# Tuning an antibody Fv against the LexA repressor

The target is the LexA repressor: MSKTSESKQMAVLRFIYERVNEKGYPPTVREIGEAVDLSSTSTVHGHISRLEKKGYIQKDPTKPRAIEVTPAGFEALGVETTPHQIPVLGTVTAGQPILAVQEATDYFPIPKELESFGGDLFMLTIRGESMINIGIMNGDQVIVRRQSSADNGDIIIAMTDENEATCKRFFKEADHYRLQPENDTMAPIILNNVSVLGKVVGLYRDMLFQ

The starting Fv, numbered sequentially along each chain: VH: QVQLQESGPGLVKPSETLSLTCTVSGFSIKGEFWHWVRQAPGKGLEWLGVIGEPVFPNYNTPFTSRLTISVDTSKNQFSLKLSSVTAADTAVYYCARVEAWYFSHWGQGTLVTVSS VL: EIVLTQSPDFQSVTPKEKVTITCRASQSVGRMLHWYQQKPDQSPKLLIKHASTLQSGIPSRFSGSGSGTDFTLTINSLEAEDAATYYCQQSGLNTSTFGQGTKLEIK

Computed backbone of the complex, before any changes:
Amino acid sequence: MSKTSESKQMAVLRFIYERVNEKGYPPTVREIGEAVDLSSTSTVHGHISRLEKKGYIQKDPTKPRAIEVTPAGFEALGVETTPHQIPVLGTVTAGQPILAVQEATDYFPIPKELESFGGDLFMLTIRGESMINIGIMNGDQVIVRRQSSADNGDIIIAMTDENEATCKRFFKEADHYRLQPENDTMAPIILNNVSVLGKVVGLYRDMLFQ
Amino acid sequence: QVQLQESGPGLVKPSETLSLTCTVSGFSIKGEFWHWVRQAPGKGLEWLGVIGEPVFPNYNTPFTSRLTISVDTSKNQFSLKLSSVTAADTAVYYCARVEAWYFSHWGQGTLVTVSS
Amino acid sequence: EIVLTQSPDFQSVTPKEKVTITCRASQSVGRMLHWYQQKPDQSPKLLIKHASTLQSGIPSRFSGSGSGTDFTLTINSLEAEDAATYYCQQSGLNTSTFGQGTKLEIK
């Protein structure tokens, strides 16, 4: 591999890092080619493949064009490894124990608007339709700030008595808690106690390849 | 500056209840996740449970029948009660705070001995 | 339930040597694996957070690597003060788990 090829390879890695740090999402293959002056997408794919083989980046097989820099990649760039990524903890479904949402198999770039929350963010995939009236759909991903309390009207992730996670609107009332669906066909959940796992602060829906 | 301090009796008789309090200073306890961890002499760290406000604590499975963790936000404290203790419950007990998925703050630990 | 298994349980080492301790998770934890040092009669002390980020104030001879299920703590030039027990740890939304610990002694 020539010195010019290795120089281009590191330029690709640096551009991926810089785009994620600056914009909060990874660049496309076309954007990479333009940034490092490579006219062939096959040449860009070649550099990406070699970076991945070296362990400097990884792809998400479940998300198109989701490329992230690994800790080894940060080290290769000489960049301080400040957390700028949100762990993706899986899917919120009725009947699934909360322990299944603890697997951190993926990471999502932190939006600049949410950077003040630092490492207290996580992302979940929503299953079901309890929040459709406010536009949260089955398969959407929500960004959640990890916290144990909530204000009235907050959209939260809560743990049920059956150790299952749910997404609802939170209300503390005189002698109980009410977890309100945003769906006209669903009844509220009334609880004496509620375990708040976090407040929903963002919504992401990938619509690039519908 | 956040500080955690365990307090409570250092000696507990078998079959009685071990009771400890963690006082948090320099930071509000409300809205956060607070943990108890213990360590038997010469053994490893053992996670006992967590609590936040609101009231649903979560306990490590072996302790679900004996352990109660509670919060008093007016005193900025959280507490541990472990019932029906035996000599196997002799340990240093730590209170701790998790921040960004790691234990960012620990109390100094308090030894509790279960003995006649 | 996620189980963390460390290796070795015990290691006797000579100063200035490189020491490697491993931690294996029963399920993927991504990069959410943390390392602590504990000396006798002291609280655990955070060394490495999120697999590879060195905690402020920790000497640069300590480093961490790995993701998913396999993680490594490395001490590149062991000093006498590094004799301690080392733990890996992960937290879920409302749980935490520690490895069983690795005790390092100086020969």

The structures and outcomes here are all computed rather than measured, so read every binding effect as a prediction.

## Round 1: Light-chain Leu93Tyr

Light-chain Leu93, in CDR-L3, rests against LexA Leu89 and Phe122, with its backbone hydrogen-bonded to Arg146. If Leu93Tyr is tested, it is predicted to come out far behind the starting design.

The mutant cannot be placed reliably on LexA, so there are no new contacts to trust. A bulky ring with a polar tip may simply not fit this greasy spot. The start remains the running best.

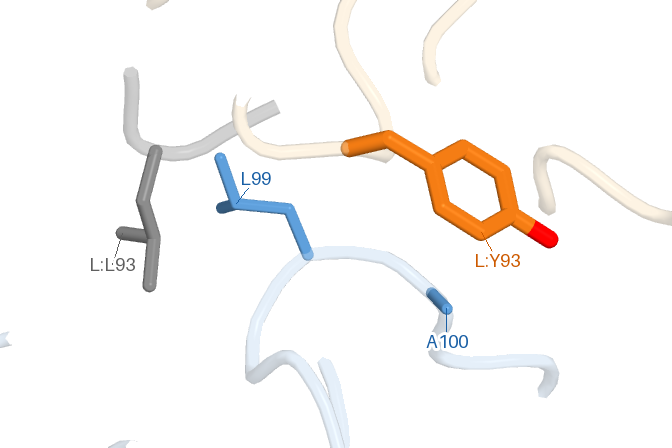
Light-chain Leu93Tyr with the old binder overlaid on the new pose, showing the old side chain in gray, the new one in orange, and LexA Leu99 and Ala100 in blue. Throughout, dashed lines are the polar contacts of just the one model drawn; only those that persist from model to model count as bonds in the text.

## Round 2: Light-chain Gly92Lys

Next door, light-chain Gly92 hydrogen-bonds through its backbone to LexA Gln102. If Gly92Lys is made, binding is expected to be poorer.

Again, no dependable binding mode emerges. The loop might need glycine's flexibility or lack room for a long, charged side chain, but that is a guess. Glycine stays.

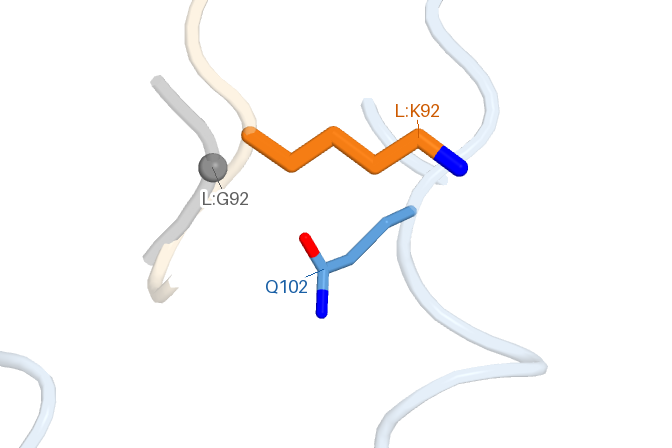
Light-chain Gly92Lys, shown with LexA Gln102.

## Round 3: Heavy-chain Pro54Asp

Heavy-chain Pro54, in CDR-H2, lies against LexA Ser148, Val194, Ser195 and Val196. Honestly, the Pro54Asp mutant looks like a big improvement in the predictions.

Asp54 forms a salt bridge with LexA Lys172, a hydrogen bond to Tyr177, and backbone-to-backbone hydrogen bonds with Ser148 and Val196. It also nestles against the target's Ser149, Tyr177 and Val196. The likely benefit is twofold: aspartate has the backbone NH that proline lacks, and its carboxylate complements the lysine and the tyrosine hydroxyl. This becomes the running best.

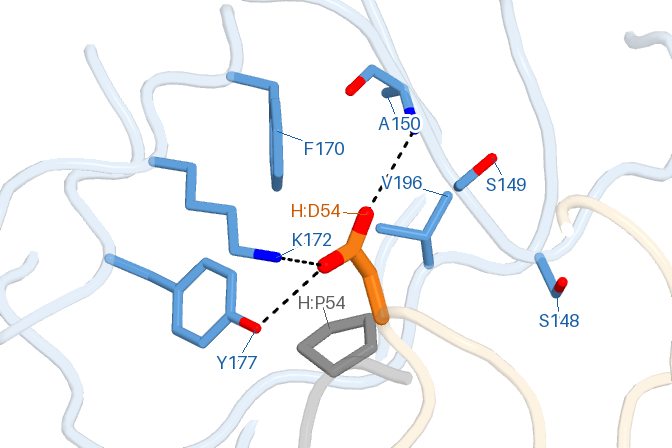
Heavy-chain Pro54Asp among LexA residues including Ser148, Lys172, Tyr177 and Val196.

## Round 4: Heavy-chain Gly52Ala

In the same loop, heavy-chain Gly52 only grazes LexA Ser148. For the Gly52Ala variant, we'd expect binding to be much weaker than the running best's.

Alanine makes just as little contact, but its neighbors suffer. Heavy-chain Asp54 loses its backbone bond with LexA Ser148, and heavy-chain Glu53 comes off LexA Ser149. The added methyl probably disturbs the loop shape that presents them, so glycine is kept.

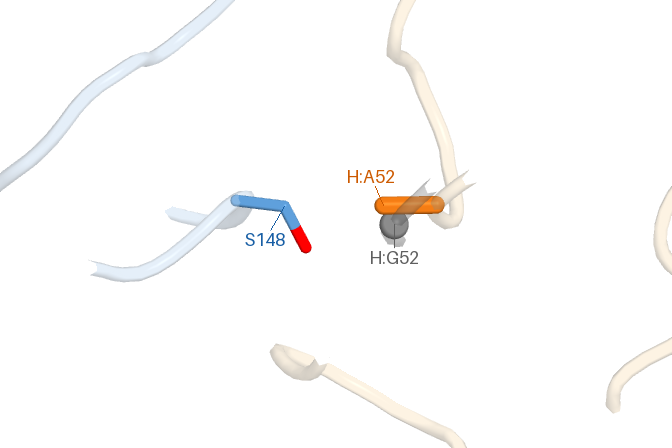
Heavy-chain Gly52Ala beside LexA Ser148.

## Round 5: Light-chain Leu93Pro

Light-chain Leu93 now contacts LexA Leu89, Ile98, Gln102, Phe122 and Leu197, and its backbone bonds to Gln102 and Arg146. When Leu93Pro is introduced into the running best, predicted binding declines.

The Fv shifts on the target. Proline holds on to LexA Leu89, Leu197 and Arg146 but gives up Ile98, Gln102 and Phe122. Its compact ring seems too short to fill the patch, and gains elsewhere, such as light-chain Met32 meeting LexA Val101, apparently don't compensate. Leucine stays.

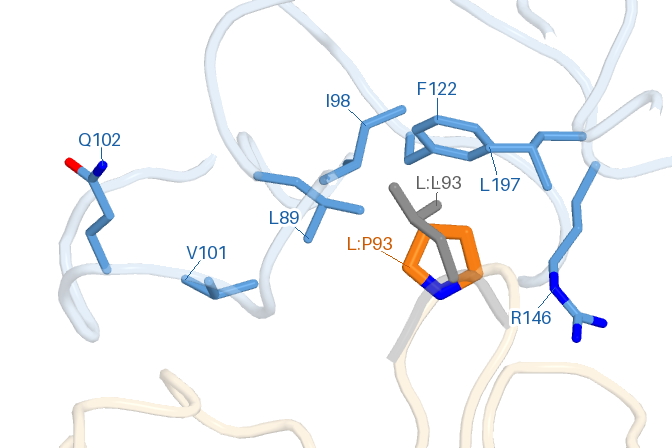
Light-chain Leu93Pro with LexA residues including Leu89, Ile98, Phe122 and Leu197.

## Round 6: Light-chain Met32Leu

Light-chain Met32, in CDR-L1, leans on Pro87 in a LexA strand. If Met32Leu is tested, the modeling says it should come out ahead of the running best.

Leucine leans on the same proline, while light-chain Gly30 regains a backbone-to-backbone bond with LexA Ala104 that disappeared in round 3. A less flexible hydrophobic side chain may help settle the loop, though the contacts only partly explain the gain. The swap is carried forward.

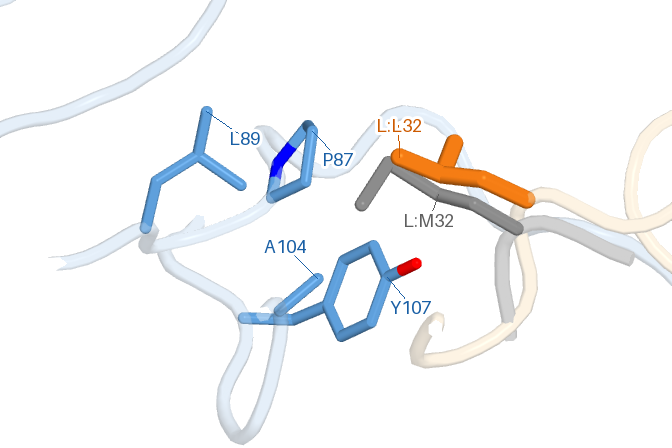
Light-chain Met32Leu with LexA Pro87, Leu89, Ala104 and Tyr107.

## Round 7: Heavy-chain Gly52Ala

With light-chain Leu32 in place, heavy-chain Gly52 still just brushes LexA Ser148. If Gly52Ala is made in this background, binding is predicted to be far poorer.

Heavy-chain Asp54 again loses its backbone bond with LexA Ser148, and both it and heavy-chain Glu53 pull away from LexA Ser149. Seeing similar losses twice supports the idea that this glycine matters for loop geometry. The swap is dropped.

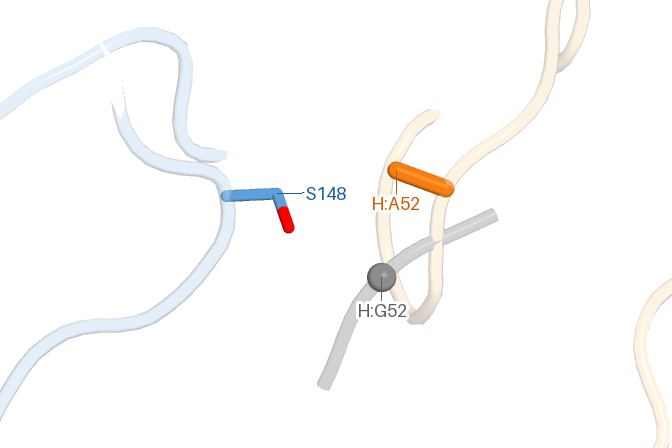
Heavy-chain Gly52Ala, drawn with LexA Ser148.

## Round 8: Light-chain Leu93Thr

Light-chain Leu93 still sits among LexA Leu89, Ile98, Gln102, Phe122 and Leu197, with a backbone bond to Gln102. Honestly, the modeled Leu93Thr mutant looks like a big step backward.

Its placement is too uncertain to read contacts from. Threonine is shorter, beta-branched and polar, so it plausibly covers this mostly hydrophobic surface poorly. The running best is unchanged.

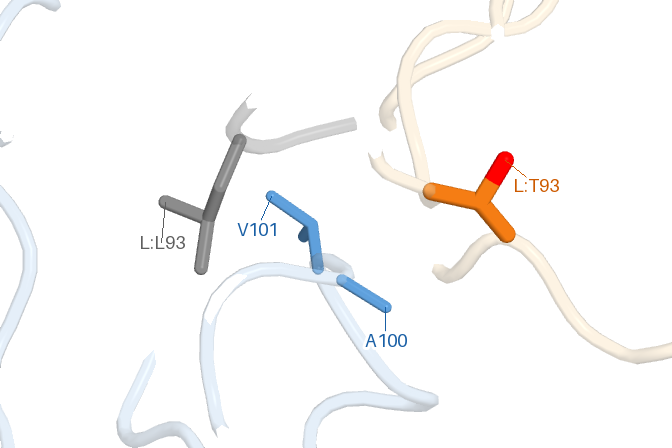
Light-chain Leu93Thr with LexA Ala100 and Val101, the old binder superimposed on the new pose.

## Round 9: Light-chain Asn94Leu

Light-chain Asn94, also in CDR-L3, sits against LexA Met159. For the Asn94Leu variant, we'd expect binding to be stronger than the running best's.

Leucine keeps that contact and also reaches LexA Leu197. Both partners are nonpolar strand residues, which likely suit a hydrocarbon side chain better than an amide. A close approach of like charges, heavy-chain Glu99 and LexA Asp120, also disappears and may contribute. Leu94 joins the running best.

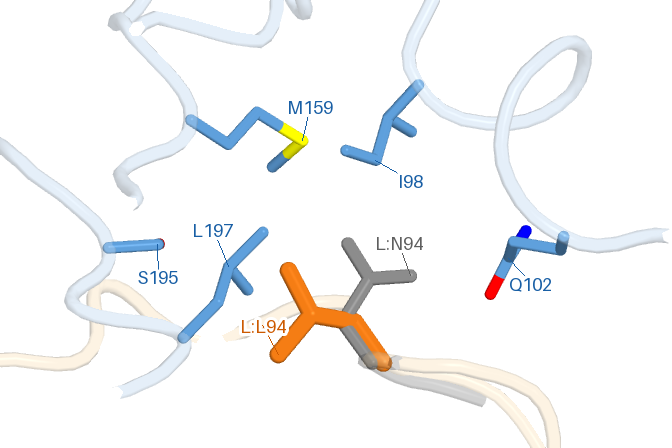
Light-chain Asn94Leu with LexA Ile98, Gln102, Met159, Ser195 and Leu197.

## Round 10: Heavy-chain Glu53Ser

Back in CDR-H2, heavy-chain Glu53 rests on LexA Ser149. When Glu53Ser is introduced into the running best, computed binding holds steady.

Serine only skims LexA Ser148, Ser149 and Tyr177, while heavy-chain Lys30 picks up contact with that same Ser149. Either the glutamate contributes little or the lysine covers for it. Glu53 stays.

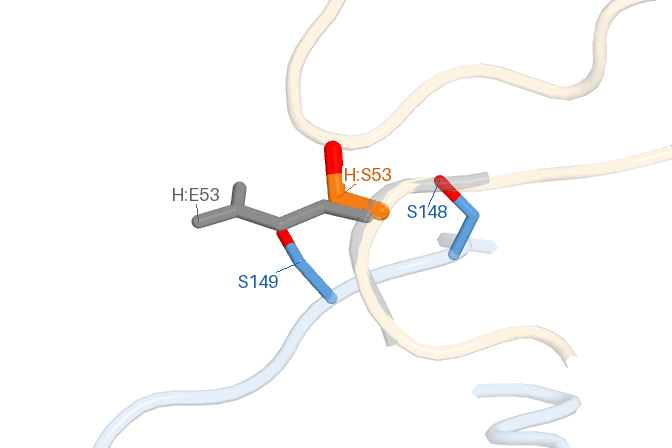
Heavy-chain Glu53Ser beside LexA Ser148 and Ser149.

## Round 11: Heavy-chain Glu99Asn

Heavy-chain Glu99, in CDR-H3, has only marginal contact with LexA Asp120. If Glu99Asn is tested, it is expected to come out level with the running best.

Asparagine lightly touches LexA Glu80 and Asp120. That Glu80 also gains a hydrogen bond from heavy-chain Tyr102 and a salt bridge with light-chain Lys49. These bring no clear benefit, perhaps because polar contacts to a target loop only just repay the cost of displacing water. The swap is not kept.

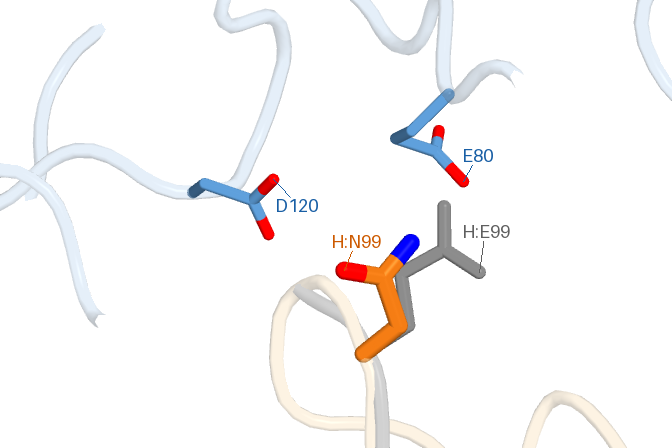
Heavy-chain Glu99Asn with LexA Glu80 and Asp120, the old binder overlaid on the new pose.

## Round 12: Heavy-chain Asp54Arg

Heavy-chain Asp54 pairs with LexA Lys172 and hydrogen-bonds to Tyr177 and the Ala150 backbone. Its own backbone bonds with the target's Ser148 and Val196. If Asp54Arg is made, predicted binding is poorer.

The pose moves. Arginine preserves the bonds with LexA Ser148 and Val196 and still lies against Phe170, Tyr177 and Val196, but the salt bridge and side-chain hydrogen bonds vanish. That suggests the carboxylate itself matters, beyond the mere absence of proline, and a positive charge near LexA Lys172 is probably unwelcome. Aspartate stays.

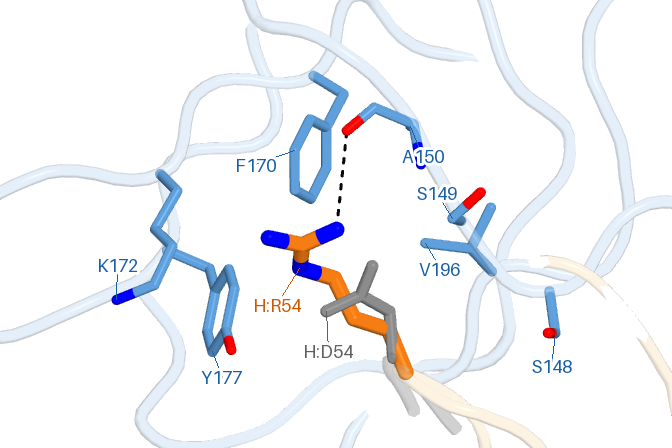
Heavy-chain Asp54Arg among LexA residues including Ala150, Phe170, Lys172 and Tyr177.

## Round 13: Light-chain Leu93Tyr

Now beside Leu94, light-chain Leu93 contacts LexA Leu89, Ile98, Gln102, Phe122 and Leu197, with a backbone bond to Arg146. Honestly, the Leu93Tyr mutant looks like a major step backward in predicted binding.

As in round 1, it has no trustworthy pose. Taken with proline and threonine, this points to a site that is selective about size and shape as well as greasiness. Leucine is retained.

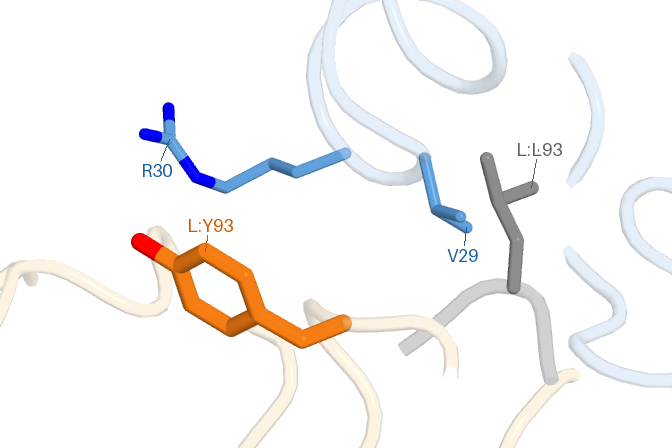
Light-chain Leu93Tyr with LexA Val29 and Arg30, the old binder superimposed on the new pose.

## Round 14: Light-chain Val29Thr

Light-chain Val29, in CDR-L1, hardly reaches LexA Ala104. For the Val29Thr variant, we'd expect binding to be on par with the running best's.

Threonine makes only glancing contact with LexA Ala104 and Tyr107. It has nearly valine's shape, so the interface probably notices little difference. Valine stays.

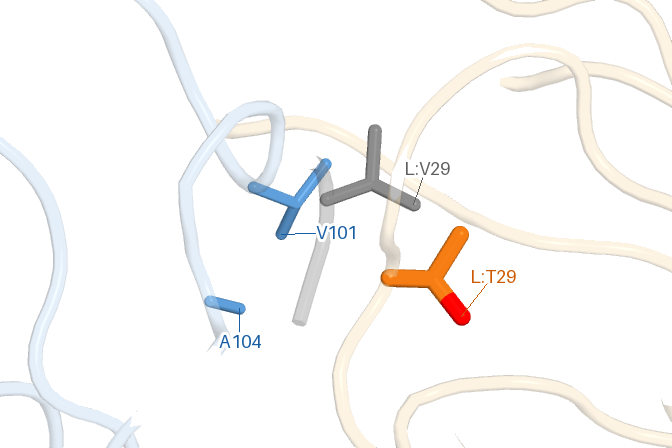
Light-chain Val29Thr with LexA Val101 and Ala104.

## Round 15: Heavy-chain Glu99Gln

Heavy-chain Glu99 remains just within reach of LexA Asp120. When Glu99Gln is introduced into the running best, modeled binding is essentially unchanged.

Glutamine makes the same faint contact. Removing a negative charge near an aspartate sounds helpful, but with both amides coming out even, any remaining repulsion is probably small. The swap is left out.

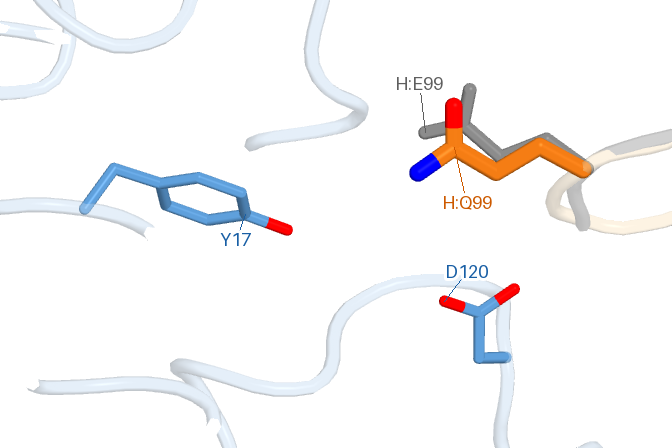
Heavy-chain Glu99Gln with LexA Tyr17 and Asp120, the old binder overlaid on the new pose.

## The overall best and what LexA wants

The best design combines heavy-chain Pro54Asp with light-chain Met32Leu and Asn94Leu. It is predicted to bind far better than the start, and its interface is modeled with confidence.

Its sequence: VH: QVQLQESGPGLVKPSETLSLTCTVSGFSIKGEFWHWVRQAPGKGLEWLGVIGEDVFPNYNTPFTSRLTISVDTSKNQFSLKLSSVTAADTAVYYCARVEAWYFSHWGQGTLVTVSS VL: EIVLTQSPDFQSVTPKEKVTITCRASQSVGRLLHWYQQKPDQSPKLLIKHASTLQSGIPSRFSGSGSGTDFTLTINSLEAEDAATYYCQQSGLLTSTFGQGTKLEIK

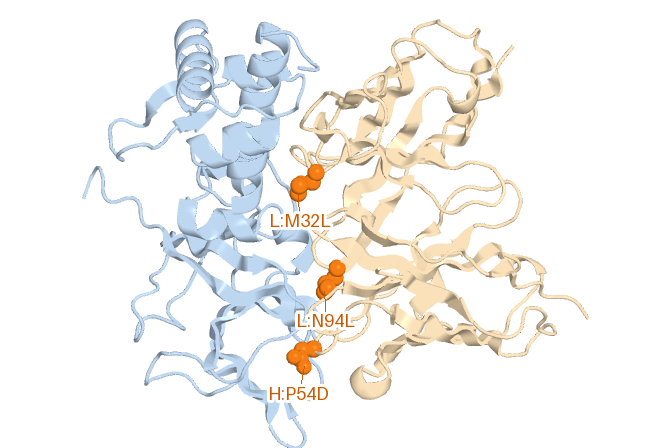
The whole final complex, with LexA in pale blue, the Fv in pale orange, and side chains that differ from the start as orange spheres.

On the heavy chain, the predictions favor aspartate at 54, where it can engage LexA Lys172 and Tyr177 while pairing backbone to backbone with Ser148 and Val196. Glycine at 52 appears to support that arrangement. Heavy-chain Phe33 and Trp101 add aromatic packing around LexA Arg146, although no swap tests their importance.

On the light chain, the predictions favor medium-sized aliphatic side chains. Leucine suits position 93 against the LexA patch of Leu89, Ile98, Phe122 and Leu197, position 94 against LexA Met159 and Leu197, and position 32 against LexA Pro87.

They argue against proline or arginine at heavy-chain 54, even a methyl at heavy-chain 52, lysine at light-chain 92, and tyrosine, threonine or proline at light-chain 93. Heavy-chain 53 and 99 and light-chain 29 tolerate the polar swaps tried, but offer no predicted gain from them.